Mutating a nanobody against gamma-glutamylcyclotransferase

The target is gamma-glutamylcyclotransferase from a Bacillota bacterium.

Target sequence: MLRKYYLAYGSNLNLEQMKKRCHSFKVIDTINLQGYRLVYKGSEDNYAYLTIEKCENSYVPLALFSISLFDTIALDNYEGYPFFYSKKYFTVDIEGKEKDAFLYVMNNDNDYHIPLDEYVEICKKGYKDFNFDEAILDKAYSDTCKNIKKLELKR

Starting nanobody, numbered sequentially along the chain: QVQLVESGGGLVQAGGSLRLSCVVSGSTFAFLTMGWYRQAPGKQRELVAAIYFYGGTEYVDSVKGRFTISKDNAKKTVYLQMNSLKPEDTADYFCNLKDRLYPGEEVWGQGTQVTVSS

In silico complex, binder last:
Amino acid sequence: MLRKYYLAYGSNLNLEQMKKRCHSFKVIDTINLQGYRLVYKGSEDNYAYLTIEKCENSYVPLALFSISLFDTIALDNYEGYPFFYSKKYFTVDIEGKEKDAFLYVMNNDNDYHIPLDEYVEICKKGYKDFNFDEAILDKAYSDTCKNIKKLELKR
Amino acid sequence: QVQLVESGGGLVQAGGSLRLSCVVSGSTFAFLTMGWYRQAPGKQRELVAAIYFYGGTEYVDSVKGRFTISKDNAKKTVYLQMNSLKPEDTADYFCNLKDRLYPGEEVWGQGTQVTVSS
């Protein structure tokens, strides 16, 4: 039986939401992705969503899911793959064996924007579901604001 | 409590234009994937145009270049601009939404009639 391994860092951490999207997922582990940070990007304010970008001395907590091929198709549709998000692959250790796992990363044609409060609350519940440090989400928001201000000051 | 109210249908001569509107209430508009569907008498309902939560659009081949779907986030409204109308565009037009955050929930409007006379 073919399984895919999926790394979640955003709204799919919310297990209530994940159950609606995927019917056969299993939580395998949690890991920290070193050298990346969370930010919000999108087309405009209130249409921004989480993504990751490289950032020295930062990390992003991830949940590792095992999902079916059909669940992968459902997630691809939900995420707007490949037009809105692309897939990035990482090697993870599962029971002593190296496996490829993917996460969704937003395509480069989006800018920093402020997310809708409801989206942030969905992601915060996901953090609670996995006992992740919610300060990381607060920092993602503040880092996004800082980058918006930087762009406004450029000439 | 999510409601969709369509408007803008009517009778128009071939070659003319109409703009359909779909106003959303009771939901967070930013997370919605929305579409326009149409149903002619005796036929199955078909997708005409969709606008995804991220702003991407999709059209059925028969309307490409003639119809444009768009949104106004402040008014929580999705539009279908229909140009170069043909008699075969005659149908009931329905607005539909699917909330990205609450998958499996789908809401339909009551529809607005478009009649294109030759």
């Amino acid at each position: 039986m073919l399984r895919k391994y999926y790394l979640a860092y955003g709204s799919n951490l919310n297990l209530e939401q994940m159950k609606k999207r995927c019917h056969s997922f299993k939580v395998i582990d949690t890991i920290n992705l070193q050298g990346y940070r969370l930010v919000y990007k999108g087309s405009e304010d209130n249409y921004a969503y989480l993504t990751i970008e490289k950032c020295e001395n930062s990390y992003v907590p991830l949940a590792l899911f095992s999902i079916s091929l059909f669940d992968t198709i459902a997630l691809d549709n939900y995420e707007g793959y490949p037009f809105f998000y692309s897939k990035k692959y990482f090697t993870v250790d599962i029971e002593g064996k190296e496996k490829d796992a993917f996460l969704y990363v937003m395509n480069n044609d989006n800018d920093y924007h402020i997310p809708l409060d409801e989206y942030v609350e969905i992601c915060k519940k996901g953090y609670k579901d996995f006992n992740f440090d919610e300060a990381i989400l607060d920092k993602a928001y503040s880092d996004t604001c800082k980058n918006i201000k930087k762009l406004e000051l450029k000439r | 409590q999510v409601q969709l109210v369509e408007s803008g249908g009517g009778l128009v001569q071939a070659g003319g234009s109409l703009r359909l509107s779909c106003v959303v209430s009771g939901s967070t508009f930013a997370f919605l994937t929305m579409g326009w569907y149409r149903q002619a008498p005796g036929k199955q309902r078909e997708l005409v145009a969709a606008i995804y939560f991220y702003g991407g659009t999709e059209y059925v081949d028969s309307v490409k270049g003639r119809f444009t779907i768009s949104k106004d986030n402040a008014k929580k409204t999705v539009y279908l601009q229909m140009n170069s109308l043909k008699p075969e565009d005659t149908a009931d037009y329905f607005c539909n939404l699917k909330d990205r955050l609450y998958p499996g929930e789908e809401v339909w409007g009551q529809g607005t009639q478009v009649t294109v006379s030759s």

Every structure and outcome here comes from computer prediction, and none from a laboratory measurement.

Step 1. Q: Binder T28 in CDR1 rests on target L116 and hydrogen-bonds to target E118, while binder F53 in CDR2 lies against target Y49, E79 and F84. Is T28E/F53W an upgrade or a downgrade? A: A predicted upgrade, and it becomes the running best. Binder W53 keeps the same partners, and E28 stays on target L116 but brings a like charge near E118. Binder F31 picks up target E118, while binder R100 leaves target Y49. The larger ring may fill its aromatic site better, though neither mutation is tested alone.

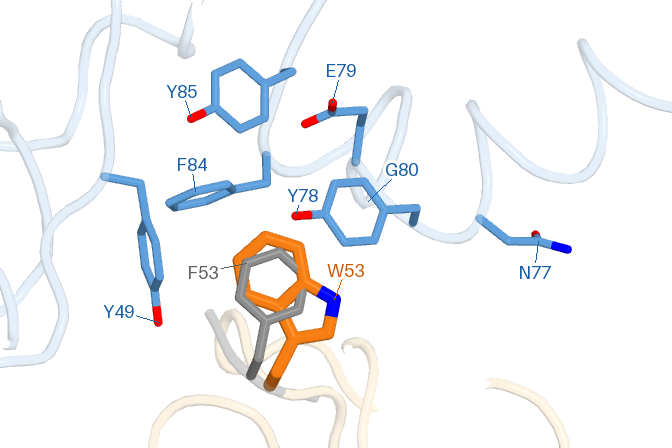
F53W beside target Y49, E79 and F84, with the old side chain gray, the new one orange and target residues blue. Each close-up shows one of several predicted models, with close polar atoms joined by dashes; the text goes by what most predictions agree on, which may be fewer bonds.

Step 2. Q: Binder F29 in CDR1 grazes target Y47, and binder Y102 in CDR3 grazes target K20. Does F29V/Y102F lose or gain affinity relative to the running best? A: It loses a great deal of predicted affinity. No reliable bound arrangement emerges, and the faint original contacts do not explain so large a drop.

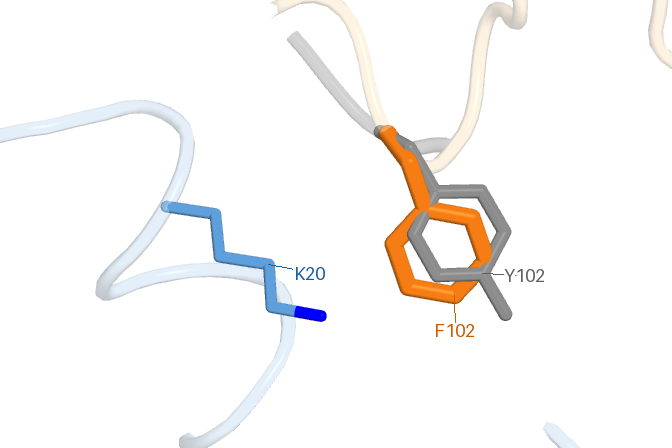
Y102F near target K20.

Step 3. Q: In CDR1, binder F29 brushes target Y47, and binder F31 sits against target L116, E118 and Y119. Would F29Y/F31M make a stronger or weaker binder? A: Weaker, by prediction. Binder Y29 remains marginal, M31 lies on target Y49 and Y119, and binder E28 loses target L116. New hydrogen bonds join binder W53 to the target Y78 backbone and the binder L101 backbone to target Q17. Losing nonpolar cover on target L116 may outweigh them.

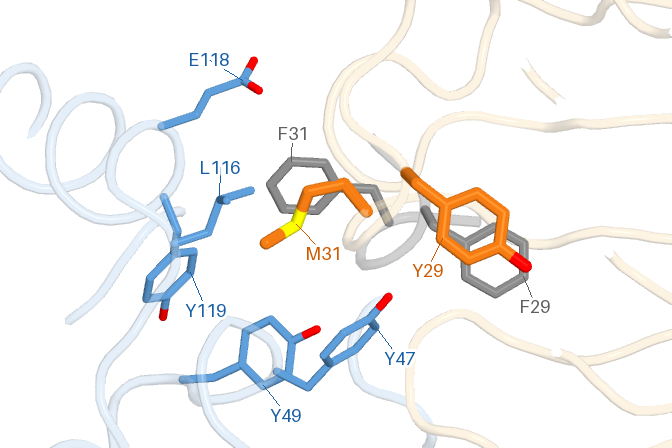
F29Y/F31M among target Y47, Y49, L116 and Y119.

Step 4. Q: Binder F29 just reaches target Y47, and binder P103 in CDR3 leans on target K20. Could F29L/P103D cost the binder some of its grip? A: Yes, the modelled grip loosens. Binder L29 still only skims target Y47, binder D103 hardly meets target K20, and binder R100 sits near the like charge of target R21. Aspartate seems to give up proline's packing without earning a salt bridge, although the leucine may also contribute.

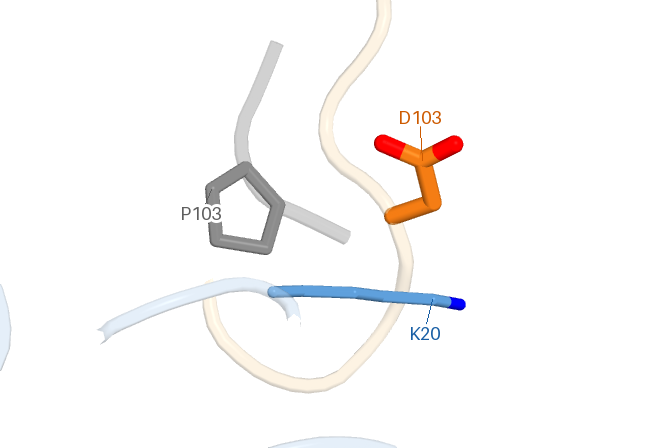
P103D near target K20, with the earlier binder overlaid on the variant's pose.

Step 5. Q: Binder A30 in CDR1 touches target Y47 and hydrogen-bonds through its backbone to target Y49, while binder P103 rests on target K20. Can I order A30P/P103D without worrying about losing binding? A: No, predicted binding drops sharply. The binder cannot be placed with confidence. Proline may distort the closely fitted CDR1 backbone, but P103D also appeared in the preceding loss, so the blame cannot be divided.

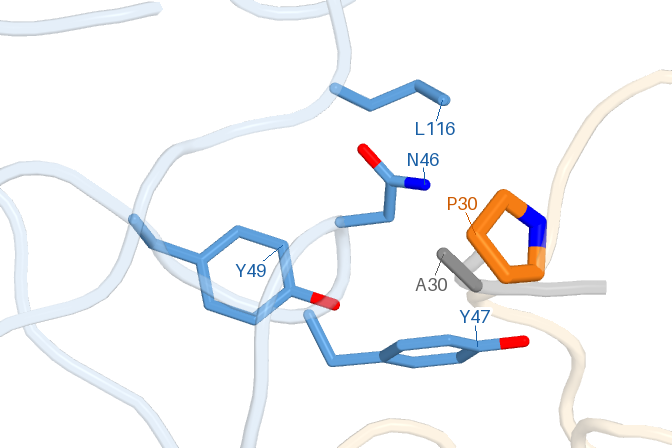
A30P near target Y47 and Y49, overlaid on the earlier design's pose.

Step 6. Q: Binder F29 and Y102 skim target Y47 and K20 respectively, and binder F31 covers target L116, E118 and Y119. Is F29R/F31Y/Y102F an upgrade or a downgrade? A: A large predicted downgrade. There is no dependable complex to inspect. An added charge and hydroxyl may suit the largely nonpolar contacts of CDR1 poorly, but no single cause is isolated.

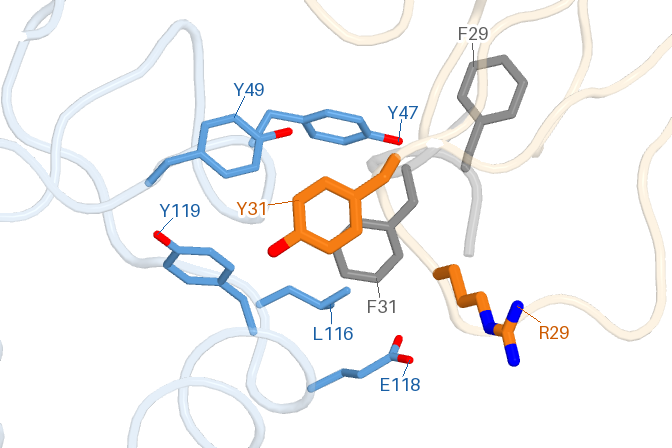
F29R/F31Y beside target Y47, L116, E118 and Y119.

Step 7. Q: Binder F29 lies at the edge of target Y47, and binder F31 presses on target L116, E118 and Y119. Could you tell me whether F29Y/F31R loses or gains affinity? A: It loses predicted affinity. Binder R31 forms a salt bridge with target E118 in place of the ring's packing, and binder Y29 has no lasting contact. Binder E28 leaves target L116 and E118, and binder A30 loses its bond to target Y49, although binder W53 and R100 gain hydrogen bonds to target Y78. A charge pair seems a poor trade for a well-seated CDR1.

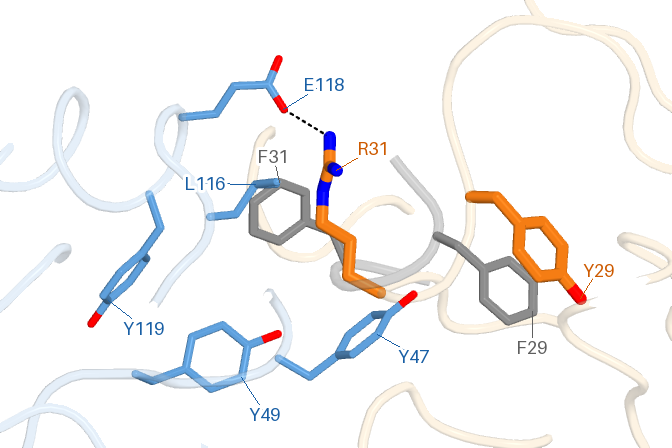
F29Y/F31R among target Y49, L116, E118 and Y119.

Step 8. Q: In CDR1, binder F29 scarcely meets target Y47, and binder T33 has no consistent partner. If F29M/T33N were made, would you call the result a stronger or weaker binder? A: Stronger in the prediction, and both mutations join the running best. Binder M29 settles onto target Y47, while binder N33 still lacks a steady contact. The binder L101 backbone bonds to target Q17, and binder E28 no longer crowds the like charge of target E118. Flexible methionine may fit the tyrosine better, though an indirect effect of T33N is possible.

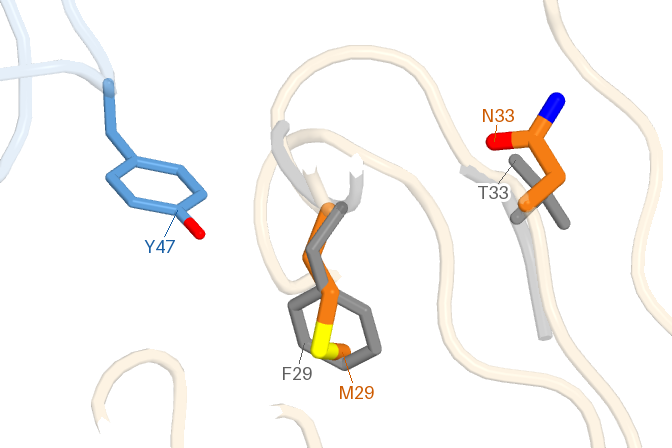
F29M/T33N with target Y47.

Step 9. Q: Binder Y54 in CDR2 lies on target G80, F83 and F84. In CDR3, binder L101 touches target Q17 and I122, with a backbone hydrogen bond to the former, and binder Y102 now rests on target K20. Could Y54D/L101H/Y102F cost some grip? A: Yes, the computed grip loosens greatly. No trustworthy placement is found. Putting polar side chains at two nonpolar contacts is a plausible cause, though their shares are unknown.

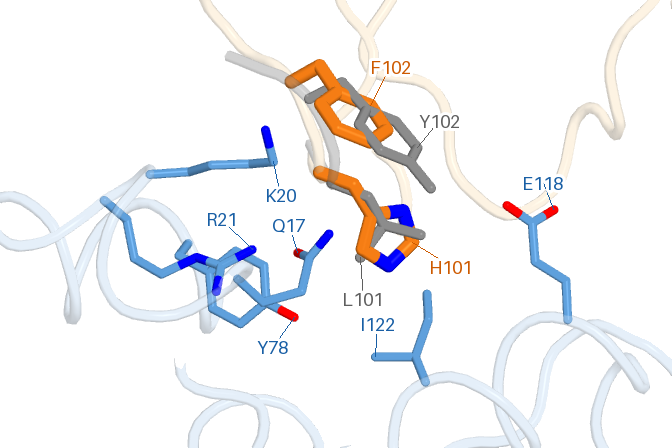
L101H/Y102F near target Q17, K20 and I122, overlaid on the earlier design's pose.

Step 10. Q: Binder A30 meets target Y47 and Y49, and binder Y54 covers target G80, F83 and F84. Can I order A30G/Y54R without risking binding? A: No, binding is predicted to fall steeply. The complex is too uncertain to read contacts from. Glycine may slacken CDR1, and arginine may be a poor substitute for a ring beside two target phenylalanines.

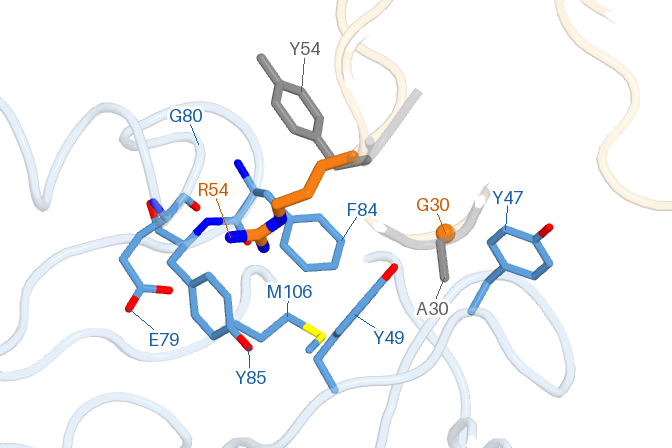
A30G/Y54R near target Y47, Y49, G80 and F84, overlaid on the earlier design's pose.

Step 11. Q: Binder M29 rests on target Y47, and binder W53 on target Y49, E79 and F84. Is M29L/W53L an upgrade or a downgrade? A: A severe downgrade, as computed. The variant finds no convincing bound position. Branched leucine probably supplies neither methionine's reach nor tryptophan's broad face, but the two effects are not separated.

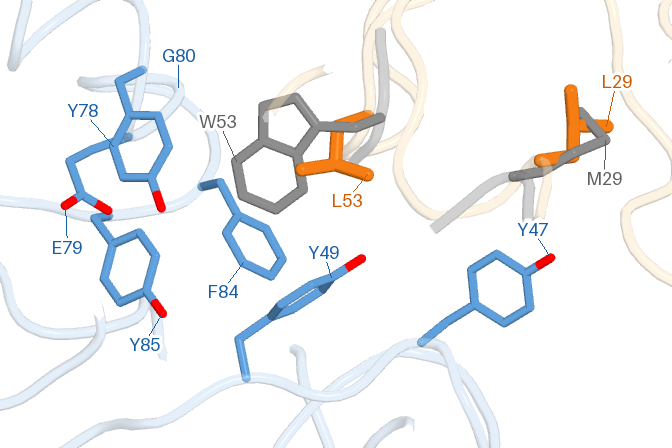
M29L/W53L near target Y47, Y49, E79 and F84, overlaid on the earlier design's pose.

Step 12. Q: Binder Y52 in CDR2 has no stable contact with the target. Does Y52K lose or gain affinity against the running best? A: It loses modelled affinity. Binder K52 grazes target Y47, and binder Y102 comes off target K20. This lone mutation accounts for the loss, perhaps because the ring helps position neighbouring loops in this particular design.

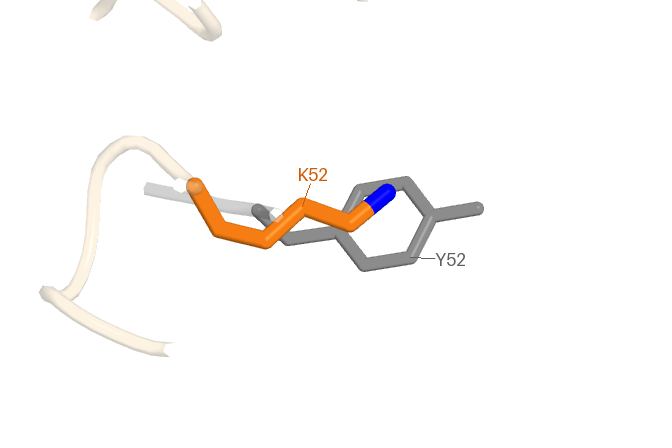
Y52K, with no target residue near enough to draw.

Step 13. Q: Binder M29 touches target Y47, while binder R100 in CDR3 lies along target Y78 and hydrogen-bonds to its backbone. Would M29Y/R100Y be stronger or weaker? A: Much weaker, by prediction. The binder shifts: its Y29 backbone bonds to target E118, its Y100 has no steady partner, and its F31 meets target S11, Q17 and R21. Binder E28 and A30 lose their usual contacts. Removing the CDR3 anchor, adding bulk in CDR1, or both may displace it.

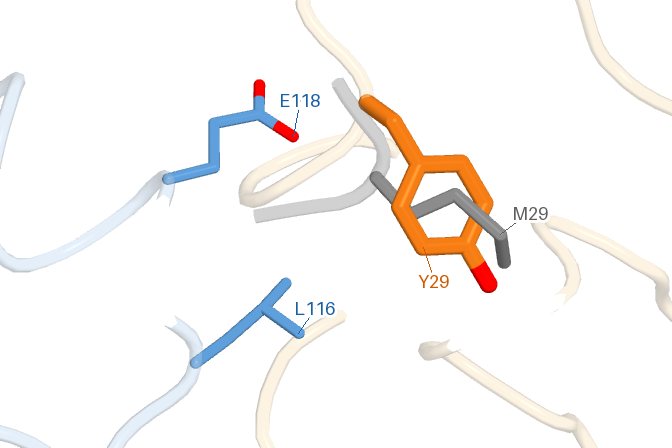
M29Y near target L116 and E118, with the earlier binder overlaid on the variant's pose.

Step 14. Q: Binder A30 contacts target Y47 and Y49, binder D99 in CDR3 has no regular partner, and binder L101 contacts target Q17 and I122. Could A30P/D99P/L101F cost some grip? A: Yes, the predicted grip loosens. In a shifted pose, binder P30 keeps the backbone bond to target Y49 and lies against it and L116, while binder F101 moves to target A74 and Y78. Binder P99 stays unengaged, and E28 pairs with target Q17 and K20. Binder E28, M29 and F31 lose earlier packing, suggesting that two prolines and a larger ring reshape the loops unfavorably.

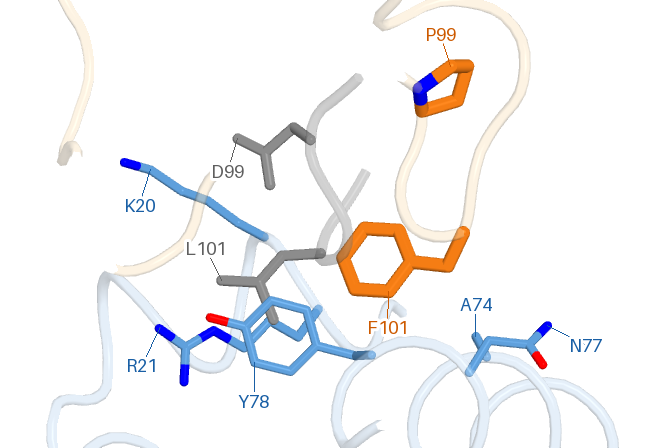
D99P/L101F near target A74 and Y78, with the earlier binder overlaid on the variant's pose.

Step 15. Q: Binder Y102 and P103 both lean on target K20. Can I order Y102D/P103W without worrying about binding? A: No, a large drop is expected. The binder moves, with its D102 brushing target N77 and its W103 bonding to the target K20 backbone and touching target R21, H23, F70 and A74. CDR1 trades contacts on target Y47 and L116 for E118. The new tryptophan patch apparently cannot repay that disruption.

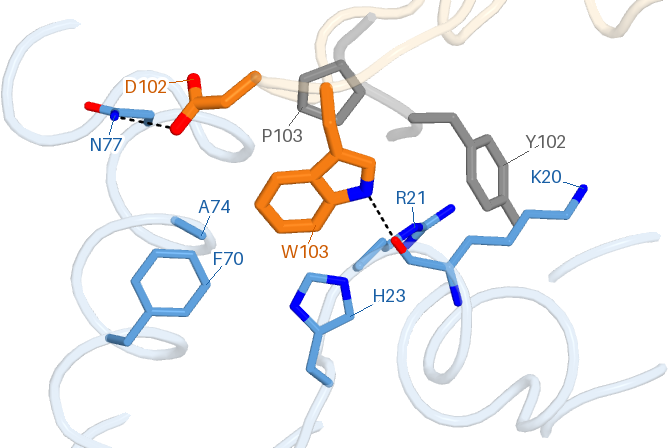
Y102D/P103W near target K20, R21, F70 and N77, with the earlier binder overlaid on the variant's pose.

Step 16. Q: Binder R100 lies against target Y78 and hydrogen-bonds to its backbone. Is R100K an upgrade or a downgrade? A: A predicted upgrade, carried into the running best. Binder K100 keeps both interactions, and F31 gains contact with target Y49. Lysine retains the charge and a long stem, and its smaller tip may let nearby residues settle more closely.

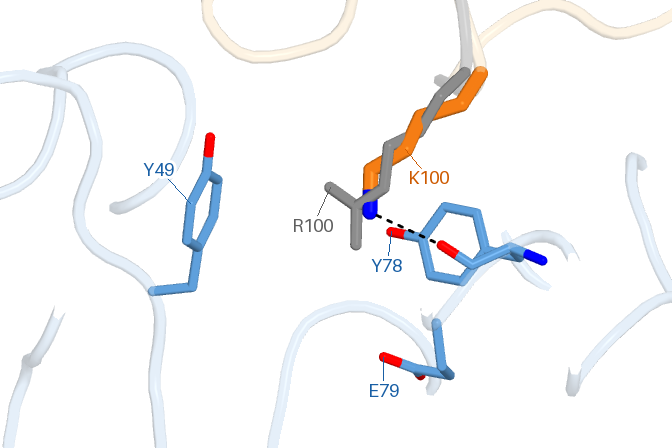
R100K beside target Y49, Y78 and E79.

Step 17. Q: Binder E28 touches target L116, binder Y52 has no steady partner, and binder Y102 touches target K20. Does E28T/Y52K/Y102K lose or gain affinity? A: It gains predicted affinity and becomes the running best. Binder T28 stays on target L116, binder K52 grazes target N77, and binder K102 makes no lasting contact. Binder F31 exchanges target Y49 for E118. Removing a negative charge near target E118 may help, but the contacts do not settle the cause. Since Y52K alone lost ground, it is either outweighed here or behaves differently in this setting.

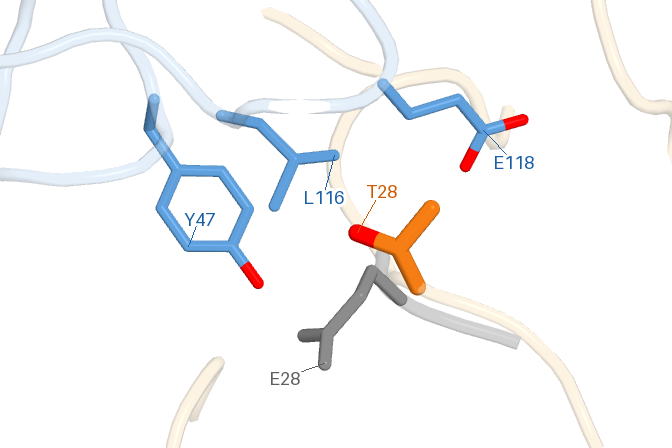
E28T beside target Y47, L116 and E118.

The best design overall carries F29M/T33N/Y52K/F53W/R100K/Y102K, with position 28 back to threonine. It is predicted to bind far better than the start, with a confidently modelled interface.

Final sequence: QVQLVESGGGLVQAGGSLRLSCVVSGSTMAFLNMGWYRQAPGKQRELVAAIKWYGGTEYVDSVKGRFTISKDNAKKTVYLQMNSLKPEDTADYFCNLKDKLKPGEEVWGQGTQVTVSS

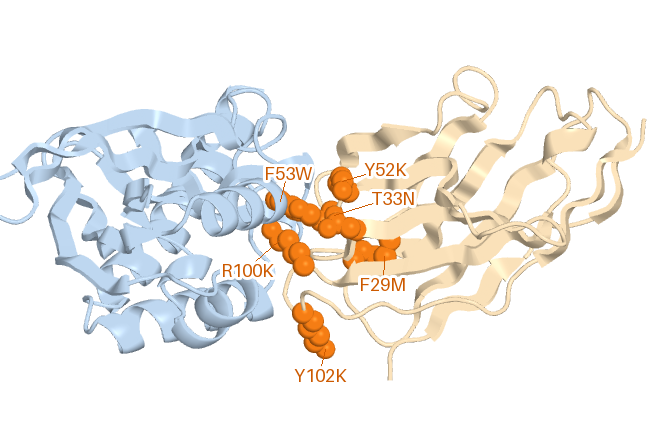
The whole final complex, with the target pale blue, the binder pale orange and side chains that differ from the start as orange spheres.

The predictions favor a binder that covers the target's aromatic and nonpolar patches. In CDR1, that means uncharged T28 on target L116, flexible M29 on target Y47, small A30 with its backbone bonded to target Y49, and aromatic F31 across target L116, E118 and Y119. In CDR2, they favor broad rings: W53 against target Y49, E79 and F84, and Y54 against target G80, F83 and F84. In CDR3, they favor K100 bonded to the target Y78 backbone, aliphatic L101 on target Q17 and I122, and compact P103 on target K20. Binder framework N73, never mutated, hydrogen-bonds to target E44 and touches target Y47.

The predictions disfavor variants that trade the contacting rings for charged or smaller side chains, replace binder A30 or P103, or gain new contacts while pulling CDR1 off target Y47 and L116. Most of these preferences are inferred from combined mutations, and only R100K is shown to improve predicted binding on its own.